Nanobody variants against a VOC domain-containing protein

The target was a VOC domain-containing protein from Sphingomonadales: MAALLAGNSVDVGIVTNNEDAMIGFYCGILGLSLAGEATLPNGARIRRIACGQSVLRLYIPPSPVQPRPDEHWSAVAGLRYCAMRIDNLATVVDDCRREGVTIVQDVVEPRAGVSAALIADPDGNVIELMQVGNGKQQAE

The starting nanobody, numbered sequentially along the chain, was: QVQLQESGGGLVQAGGSLRLSCAASGSITSKYAMTWYRQAPGKQREWVATMNKFDGLFYASSVEGRFTLSRDNAKNTVYLQMNSLKPEDTAVYYCNLIYRPNVYWGQGTQVTVSS

A model of the two together, with the target as the first chain:
């Protein structure tokens, strides 16, 4: 029996010691939305950040945990990055640069009609920002 | 530095309405998000509603259809219109401003809904 998916998206869990910095990045800089909170019996908290139909779940442990090792995202096996498709890649990357966000890889075109950049959140987790086609121009 | 002031709380009968305000002061030169939470005595903090920095609106299922967010950009104020209030809406309501890279909290305003 295979899994019967009740939805059409996958959520991502991010364990962090830096709750406010992470919220400031995902919601303040990238413009995503806080859309839920839960406190678990062990005292850990989950902040739900809506990203289209997916949710980024910031898991805040009840006591600080060991920080992620400082390794290049492609140097260690495992879940290493998340990708978001956006329609205003150049604008978002310029915003990130202005805000001092780490640009892991500036905008490149790995294949015709697809542009991508890699940024890092405050904990150093890599986010791929991908644009298919010419995107949309928006005021900030 | 940014400061937040909630207002508009009070005592109201079940079925009534209140409008909460969260006013931001200080130097605000770009878009921001604002989130409402509430906490009743002896209970954990509960997310209520969010207006993201692009005016996208999100509501907890317990309040959707009854509560409405709006914004007055000239006053840097976000409003929470609360209609059809129930005794279970009784809580201290807090606003939370997300203004890059910082997160700010207000002091809270009491809402009491009597049966």
């Amino acid at each position: 029996m295979a899994a019967l998916l009740a939805g059409n998206s996958v959520d991502v869990g991010i364990v962090t010691n830096n709750e406010d910095a992470m919220i400031g990045f995902y919601c303040g800089i990238l413009g995503l939305s806080l859309a839920g909170e839960a406190t678990l019996p062990n005292g850990a908290r989950i902040r739900r950040i809506a990203c289209g139909q997916s949710v980024l779940r910031l898991y805040i442990p009840p006591s600080p945990v060991q920080p992620r090792p400082d390794e290049h995202w492609s140097a260690v096996a495992g879940l290493r990055y998340c990708a978001m498709r956006i329609d205003n890649l150049a604008t978002v990357v310029d915003d990130c640069r202005r805000e001092g966000v780490t640009i892991v890889q500036d905008v490149v075109e790995p294949r015709a009609g697809v542009s991508a950049a890699l940024i890092a959140d405050p904990d150093g987790n890599v986010i791929e920002l991908m644009q298919v086609g010419n995107g949309k121009q928006q005021a900030e | 530095q940014v400061q937040l002031q909630e207002s508009g709380g009070g005592l109201v009968q079940a079925g009534g309405s209140l409008r909460l305000s969260c006013a931001a002061s200080g130097s605000i030169t770009s878009k921001y998000a604002m989130t409402w939470y509430r906490q009743a005595p002896g209970k954990q903090r509960e997310w209520v509603a969010t207006m993201n920095k692009f005016d996208g609106l999100f509501y907890a299922s317990s309040v959707e259809g009854r509560f409405t967010l709006s914004r007055d950009n000239a006053k840097n104020t976000v409003y929470l219109q609360m209609n059809s209030l129930k005794p279970e809406d009784t809580a201290v309501y807090y606003c939370n401003l997300i203004y890059r890279p910082n997160v700010y909290w207000g002091q809270g305003t009491q809402v009491t809904v009597s049966s």

None of these binders was made or assayed, and all structures and outcomes were computed rather than measured.

The first variant combined K53D, I98A and P101E, and it underperformed the starting design by a wide margin in silico. It could not be placed reliably on the target. In the starting binder, Lys53 in CDR2 had hydrogen-bonded to the backbone of target Gly28 and Ile29, while in CDR3 Ile98 had packed against target Ile23, Cys27 and Leu34 and Pro101 had grazed target Asp20. An aspartate would not normally donate those hydrogen bonds, and alanine offers less packing surface, so either could have contributed.

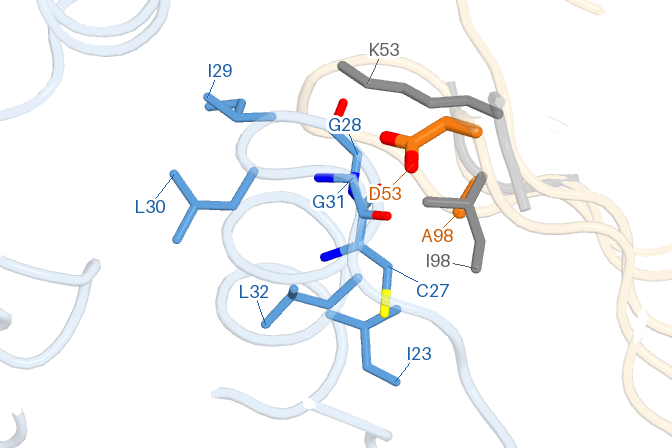
K53D and I98A overlaid on the earlier pose near target Ile23, Cys27, Gly28 and Ile29, with old side chains gray, new ones orange and target residues blue. Each close-up shows one of several predicted models, with close polar atoms joined by dashes; the description keeps to bonds found in a majority of the models.

With K31R and R100H, the modelled interface deteriorated sharply, leaving no dependable pose. Lys31 in CDR1 had rested against target Glu140, and Arg100 in CDR3 had formed salt bridges with target Asp95 and Glu99. Histidine is shorter and mostly uncharged, but its effect could not be separated from that of Arg31.

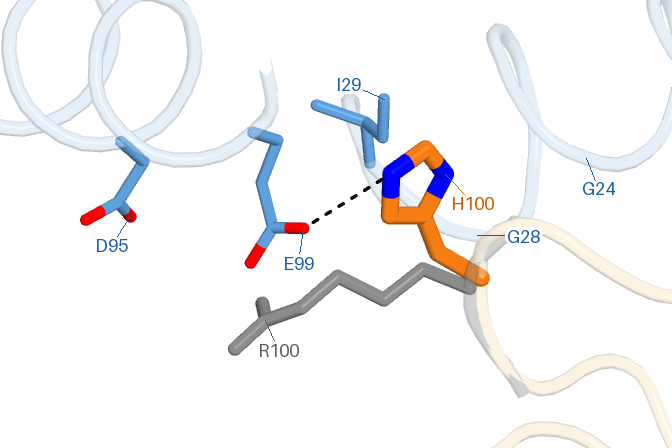
R100H beside target Gly28, Ile29, Asp95 and Glu99.

The CDR3 variant R100H, P101M and V103F outperformed the starting design in silico. His100 gave up the salt bridges for a hydrogen bond to target Glu99. Where proline had made only glancing contact, Met101 packed against target Ala21, Gly24, Phe25 and Ile29. Phe103 kept the valine's contacts with target Asp20 and Ile23 and added Gly24, although binder Ile98 lost its close packing. Fuller coverage of this largely nonpolar helical surface probably helped, and histidine was evidently acceptable in this combination. The variant became the working design.

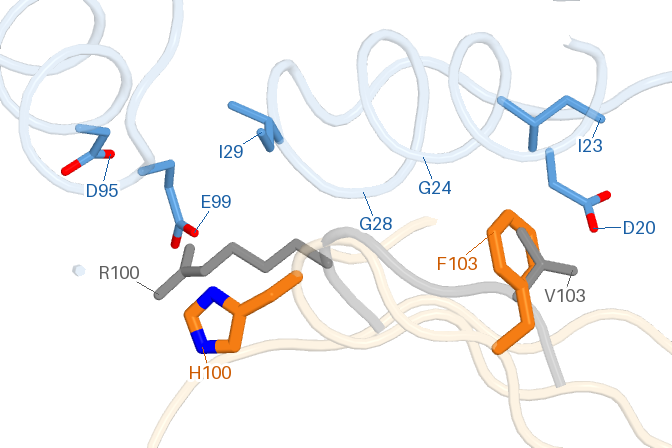
R100H and V103F with target Asp20, Ile23, Gly24 and Glu99.

Pairing H100R with M101G made the modelled interface much worse. Arg100 regained a salt bridge to target Glu99, but Gly101 only skimmed target Gly24 and Ile29. Binder Phe54 and Phe103 also lost contact with target Gly31 and Gly24, respectively, while Ile98 regained target Cys27. The restored charge pair apparently did not offset the accompanying changes.

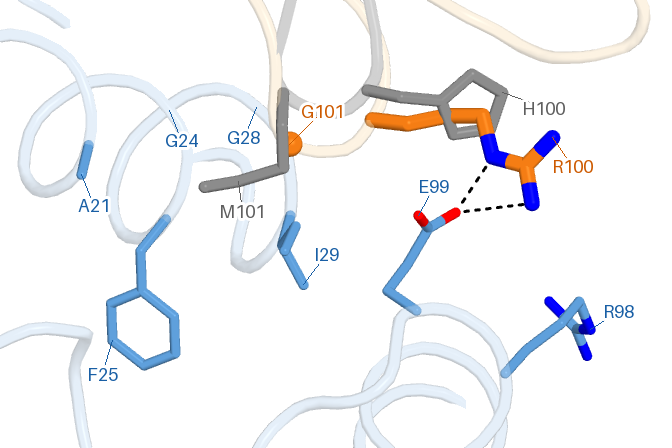
H100R and M101G near target Gly24, Phe25, Ile29 and Glu99.

A variant carrying F54R and I98D fell far below the working design, and its placement was uncertain. Phe54 in CDR2 had packed against target Gly31 and Gln138, and Ile98 had lain loosely over target Ile23, Cys27 and Leu34. A carboxylate beside that nonpolar patch would be costly to bury, a plausible but unisolated cause.

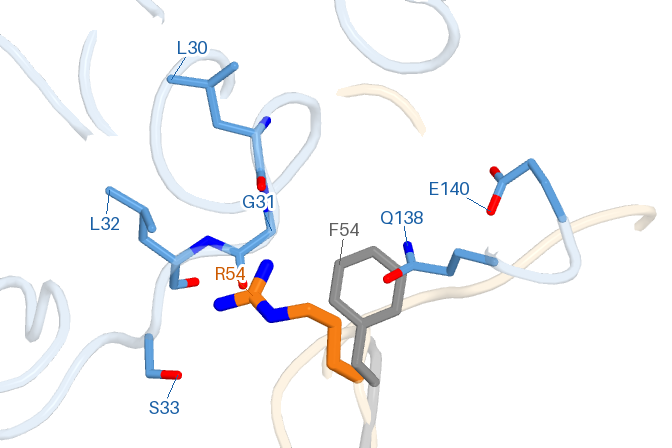
F54R superimposed on the earlier pose near target Gly31, Gln138 and Glu140.

K31L with F103Y also underperformed heavily in silico, with no trustworthy complex. In the working design, Lys31 hydrogen-bonded to the backbone of target Ala139, which a leucine side chain cannot do. Tyrosine added a hydroxyl to the ring that had covered target Asp20, Ile23 and Gly24. Which change mattered was unresolved.

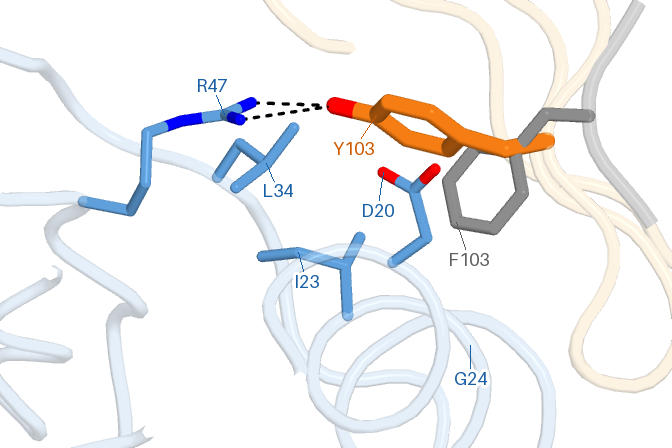
F103Y next to target Asp20, Ile23 and Gly24.

The modelled interface deteriorated severely with T35S, N52I and K53L, and no orientation was well supported. Thr35 in CDR1 had only brushed target Leu34. The CDR2 replacements, however, removed the side-chain groups able to hydrogen-bond with target Ser33 (from Asn52) and with the Gly28 and Ile29 backbone (from Lys53), suggesting that this site needed polar partners.

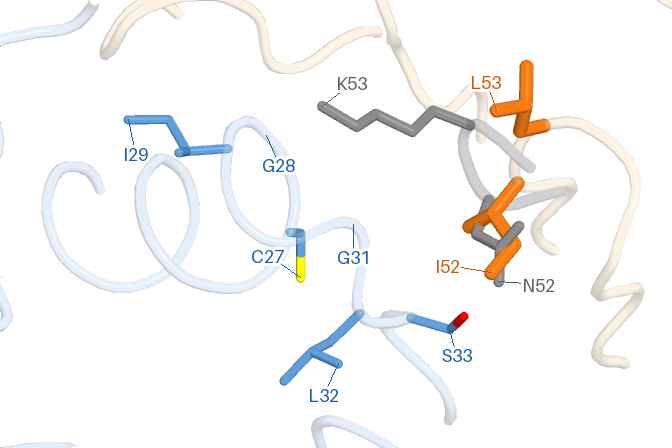
N52I and K53L laid onto the earlier pose near target Gly28, Ile29, Gly31 and Ser33.

N52Y, K53L and F58M together underperformed greatly in silico and gave no settled binding mode. Leucine again lacked the lysine's amino group, tyrosine put a bulky ring where asparagine had met target Ser33, and methionine replaced a ring that had lain on target Ser33, Ala35 and Ala50. Disrupted CDR2 hydrogen bonding was again a possible explanation.

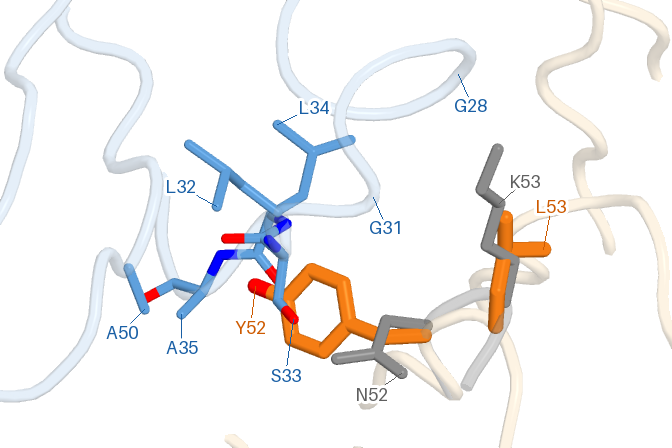
N52Y and K53L overlaid on the earlier pose near target Gly28, Gly31 and Ser33.

Combining K31R, H100R and M101P caused a large deterioration, and the model could not position the binder with confidence. Two replacements restored starting residues, giving up the His100 hydrogen bond to target Glu99 and the Met101 packing around target Phe25. Arg31, replacing the lysine that reached target Ala139, was shared with the second variant and so came under suspicion, although it was never tried alone.

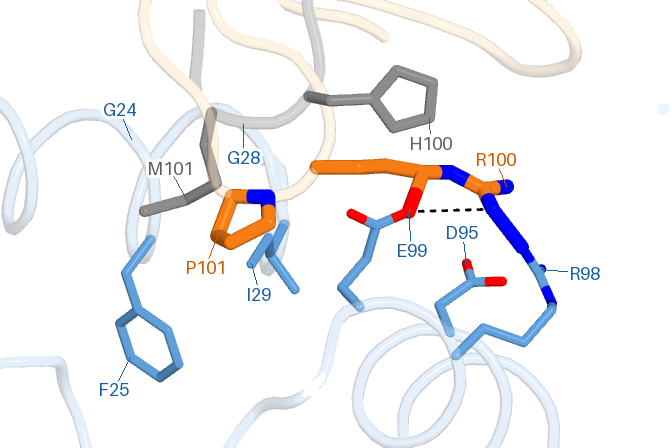
H100R and M101P with target Gly24, Phe25, Ile29 and Glu99.

The variant with N52T and F58T fared far worse in silico than the working design and lacked a credible pose. Both original residues had contacted target Ser33, and Phe58 had also covered target Ala35 and Ala50. Threonine can form hydrogen bonds, but its short, branched side chain may not have reached this strand in the same way.

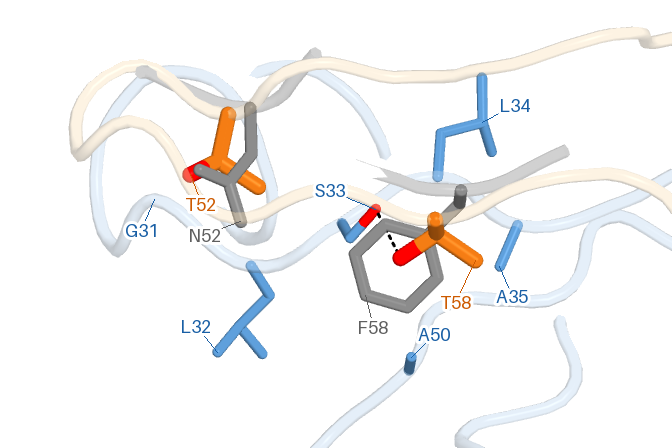
N52T and F58T along target Ser33, Leu34, Ala35 and Ala50.

T35E and F103N degraded the modelled interface drastically, and no reliable arrangement emerged. Glutamate introduced a charge near target Leu34, while asparagine replaced the ring on target Ile23 and Gly24 with a small amide. Both placed polar groups by nonpolar surface, which probably disfavored the complex.

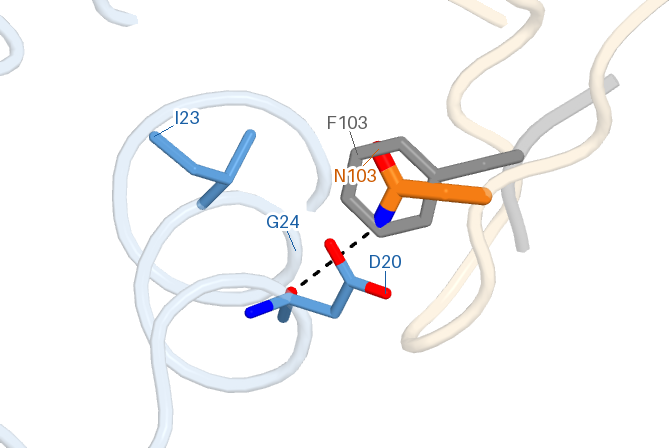
F103N beside target Asp20, Ile23 and Gly24.

With F54N and F58N, the modelled interface improved. Asn54 kept no persistent target contact, abandoning the phenylalanine's packing on target Gly31 and Gln138. Asn58 lost target Ala50 but stayed against Ala35 and formed a hydrogen bond to Ser33. An amide may have suited the serine hydroxyl better than a ring did, although the two replacements were not separated. Both were carried into the working design.

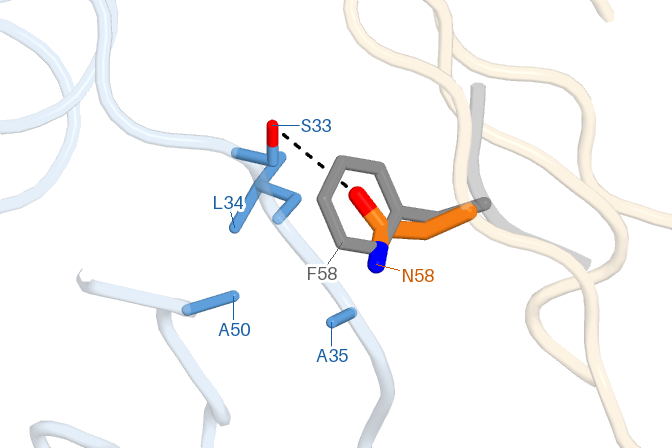
F58N facing target Ser33, Ala35 and Ala50.

G56A, M101G and F103L left performance in silico essentially unchanged. Ala56 in CDR2, like glycine, only grazed target Ser33. Gly101 lost the methionine's packing, and Leu103 held target Asp20 and Ile23 but not Gly24. Elsewhere, binder Trp47 gained a backbone hydrogen bond to target Glu37 and Asn52 one to the backbone of target Leu34, while binder Arg45 lost both its salt bridge with Glu37 and its unfavorable proximity to target Arg47. These shifts may have balanced out, and a large residue at binder position 101 was evidently not indispensable. The working design was retained.

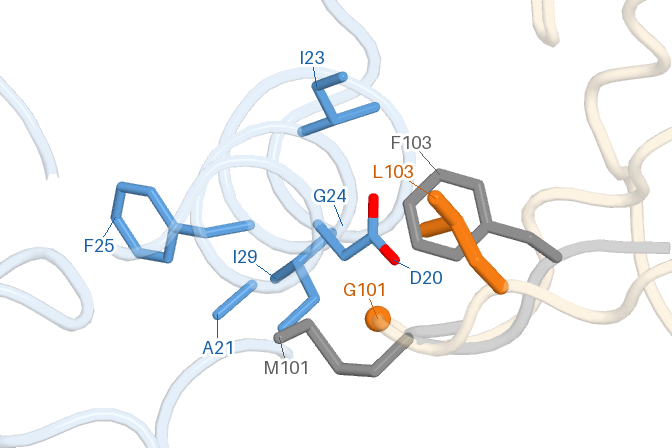
M101G and F103L near target Asp20, Ile23, Gly24, Phe25 and Ile29.

A variant with G56S and N58F underperformed strongly in silico, and its pose was indeterminate. Phenylalanine removed the Asn58 hydrogen bond to target Ser33, and serine added a side chain near the same residue. Because earlier designs had accommodated Phe58, the old contacts did not fully explain so large a loss.

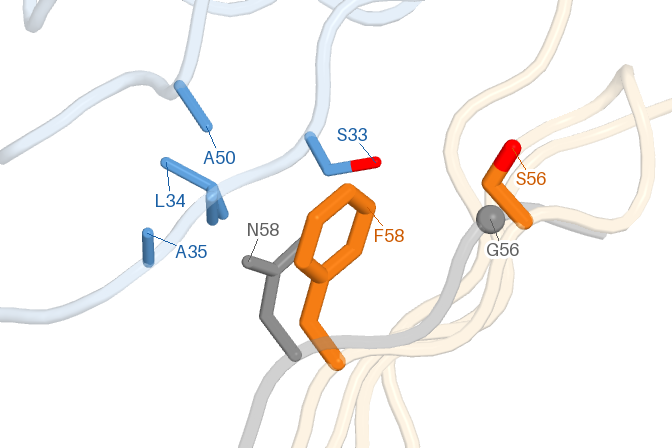
G56S and N58F by target Ser33, Ala35 and Ala50.

After T50K and I98N, the modelled interface deteriorated badly enough that no pose could be trusted. Thr50 in CDR2 had packed against target Ser33 and Leu34 and hydrogen-bonded to the Leu34 backbone. A long, charged lysine probably fitted that space poorly, and Asn98 brought a polar group to the patch around target Ile23 and Cys27.

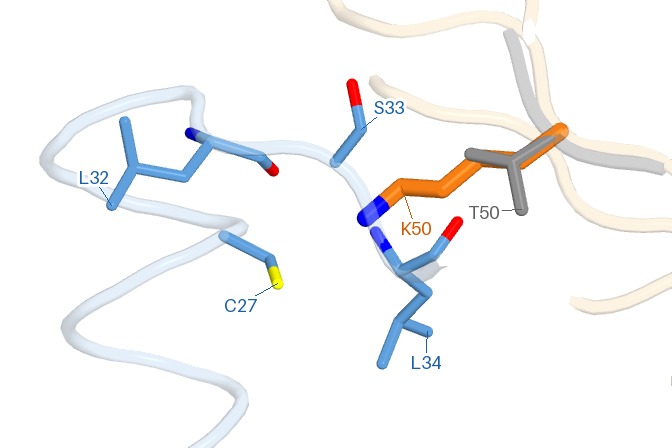
T50K superimposed on the earlier pose near target Cys27, Ser33 and Leu34.

T50I, N52R and I98V likewise fell far short of the working design, without a well-defined complex. Isoleucine lacked the threonine hydroxyl facing the target Leu34 backbone, arginine was much longer than the asparagine bonded to target Ser33, and valine shortened an already loose contact. The result again pointed, tentatively, to a need for small polar residues along this strand.

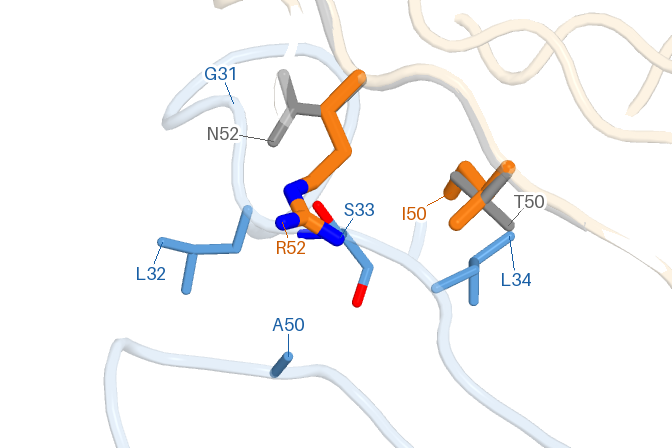
T50I and N52R laid onto the earlier pose near target Gly31, Ser33 and Leu34.

The replacements N58Y and F103V led to a steep decline in silico. Tyr58 packed on target Ser33, Ala35 and Ala50 but lost the hydrogen bond to Ser33. Val103 no longer reached target Gly24, and binder Met101 slipped off target Ala21 and Gly24, although Ile98 moved closer to target Ile23 and Cys27. The added aromatic packing apparently did not repay the lost hydrogen bond and looser helix coverage.

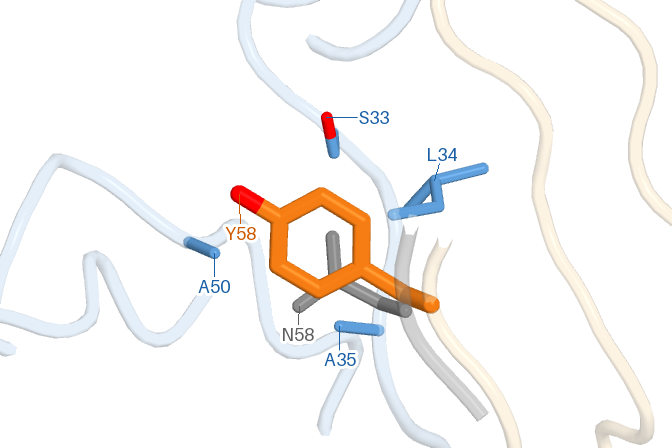
N58Y against target Ser33, Ala35 and Ala50.

The variant with T35V and M101W outperformed the working design in silico and replaced it. Val35, like threonine, made only marginal contact with target Leu34, and binder Thr50 stopped packing on that residue. Trp101 gave up target Ala21 but kept Gly24, Phe25 and Ile29, extended to target Val101 and Pro122, and hydrogen-bonded to the Glu99 backbone. The indole's combination of a broad nonpolar face and a hydrogen-bond donor was the likelier source of the gain, though it was not isolated.

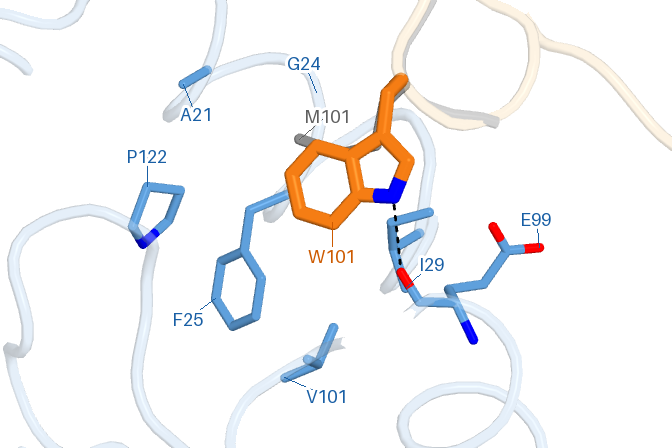
M101W among target Gly24, Phe25, Ile29, Glu99, Val101 and Pro122.

This last variant was the best overall, far outperforming the starting design in silico with a confidently modelled interface. It carried T35V, F54N, F58N, R100H, P101W and V103F, giving the sequence: QVQLQESGGGLVQAGGSLRLSCAASGSITSKYAMVWYRQAPGKQREWVATMNKNDGLNYASSVEGRFTLSRDNAKNTVYLQMNSLKPEDTAVYYCNLIYHWNFYWGQGTQVTVSS

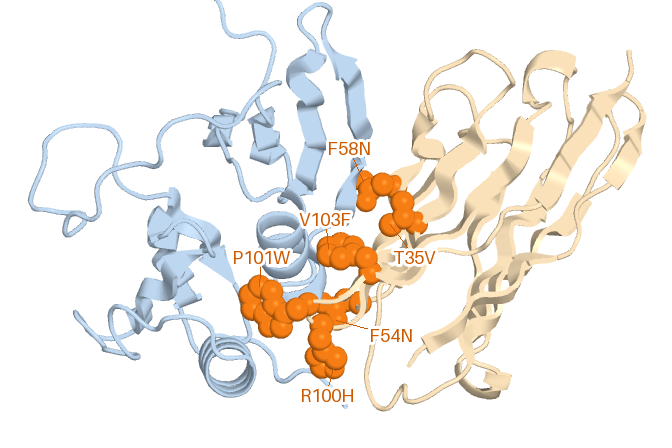
The final complex, with the target pale blue, the binder pale orange and side chains that differ from the start shown as orange spheres.

Taken together, the predictions favored a polar CDR2 against the target's loop and strand. Binder Thr50 and Lys53 bonded to the target backbone at Leu34 and at Gly28 and Ile29, while Asn52 and Asn58 bonded to target Ser33. In the final model, Asn52 also reached the backbone of target Gly31, and Asn54 bonded to target Gln138. In CDR3, the predictions favored His100 against target Glu99, tryptophan at 101 over target Phe25, Ile29, Val101 and Pro122, and a sizeable nonpolar residue such as phenylalanine at 103 on target Asp20 and Ile23. Binder framework residues Tyr37, Arg45 and Trp47 completed the interface around target Leu34 to Glu37 and Arg47, but were never varied.

The predictions disfavored every variant that altered binder Lys31, Thr50, Asn52, Lys53 or Ile98, placed a polar group at 103, introduced an acidic residue, or returned a ring to 58 or arginine to 100. Because replacements always came in groups, these preferences applied to combinations and remained inferences for any single position.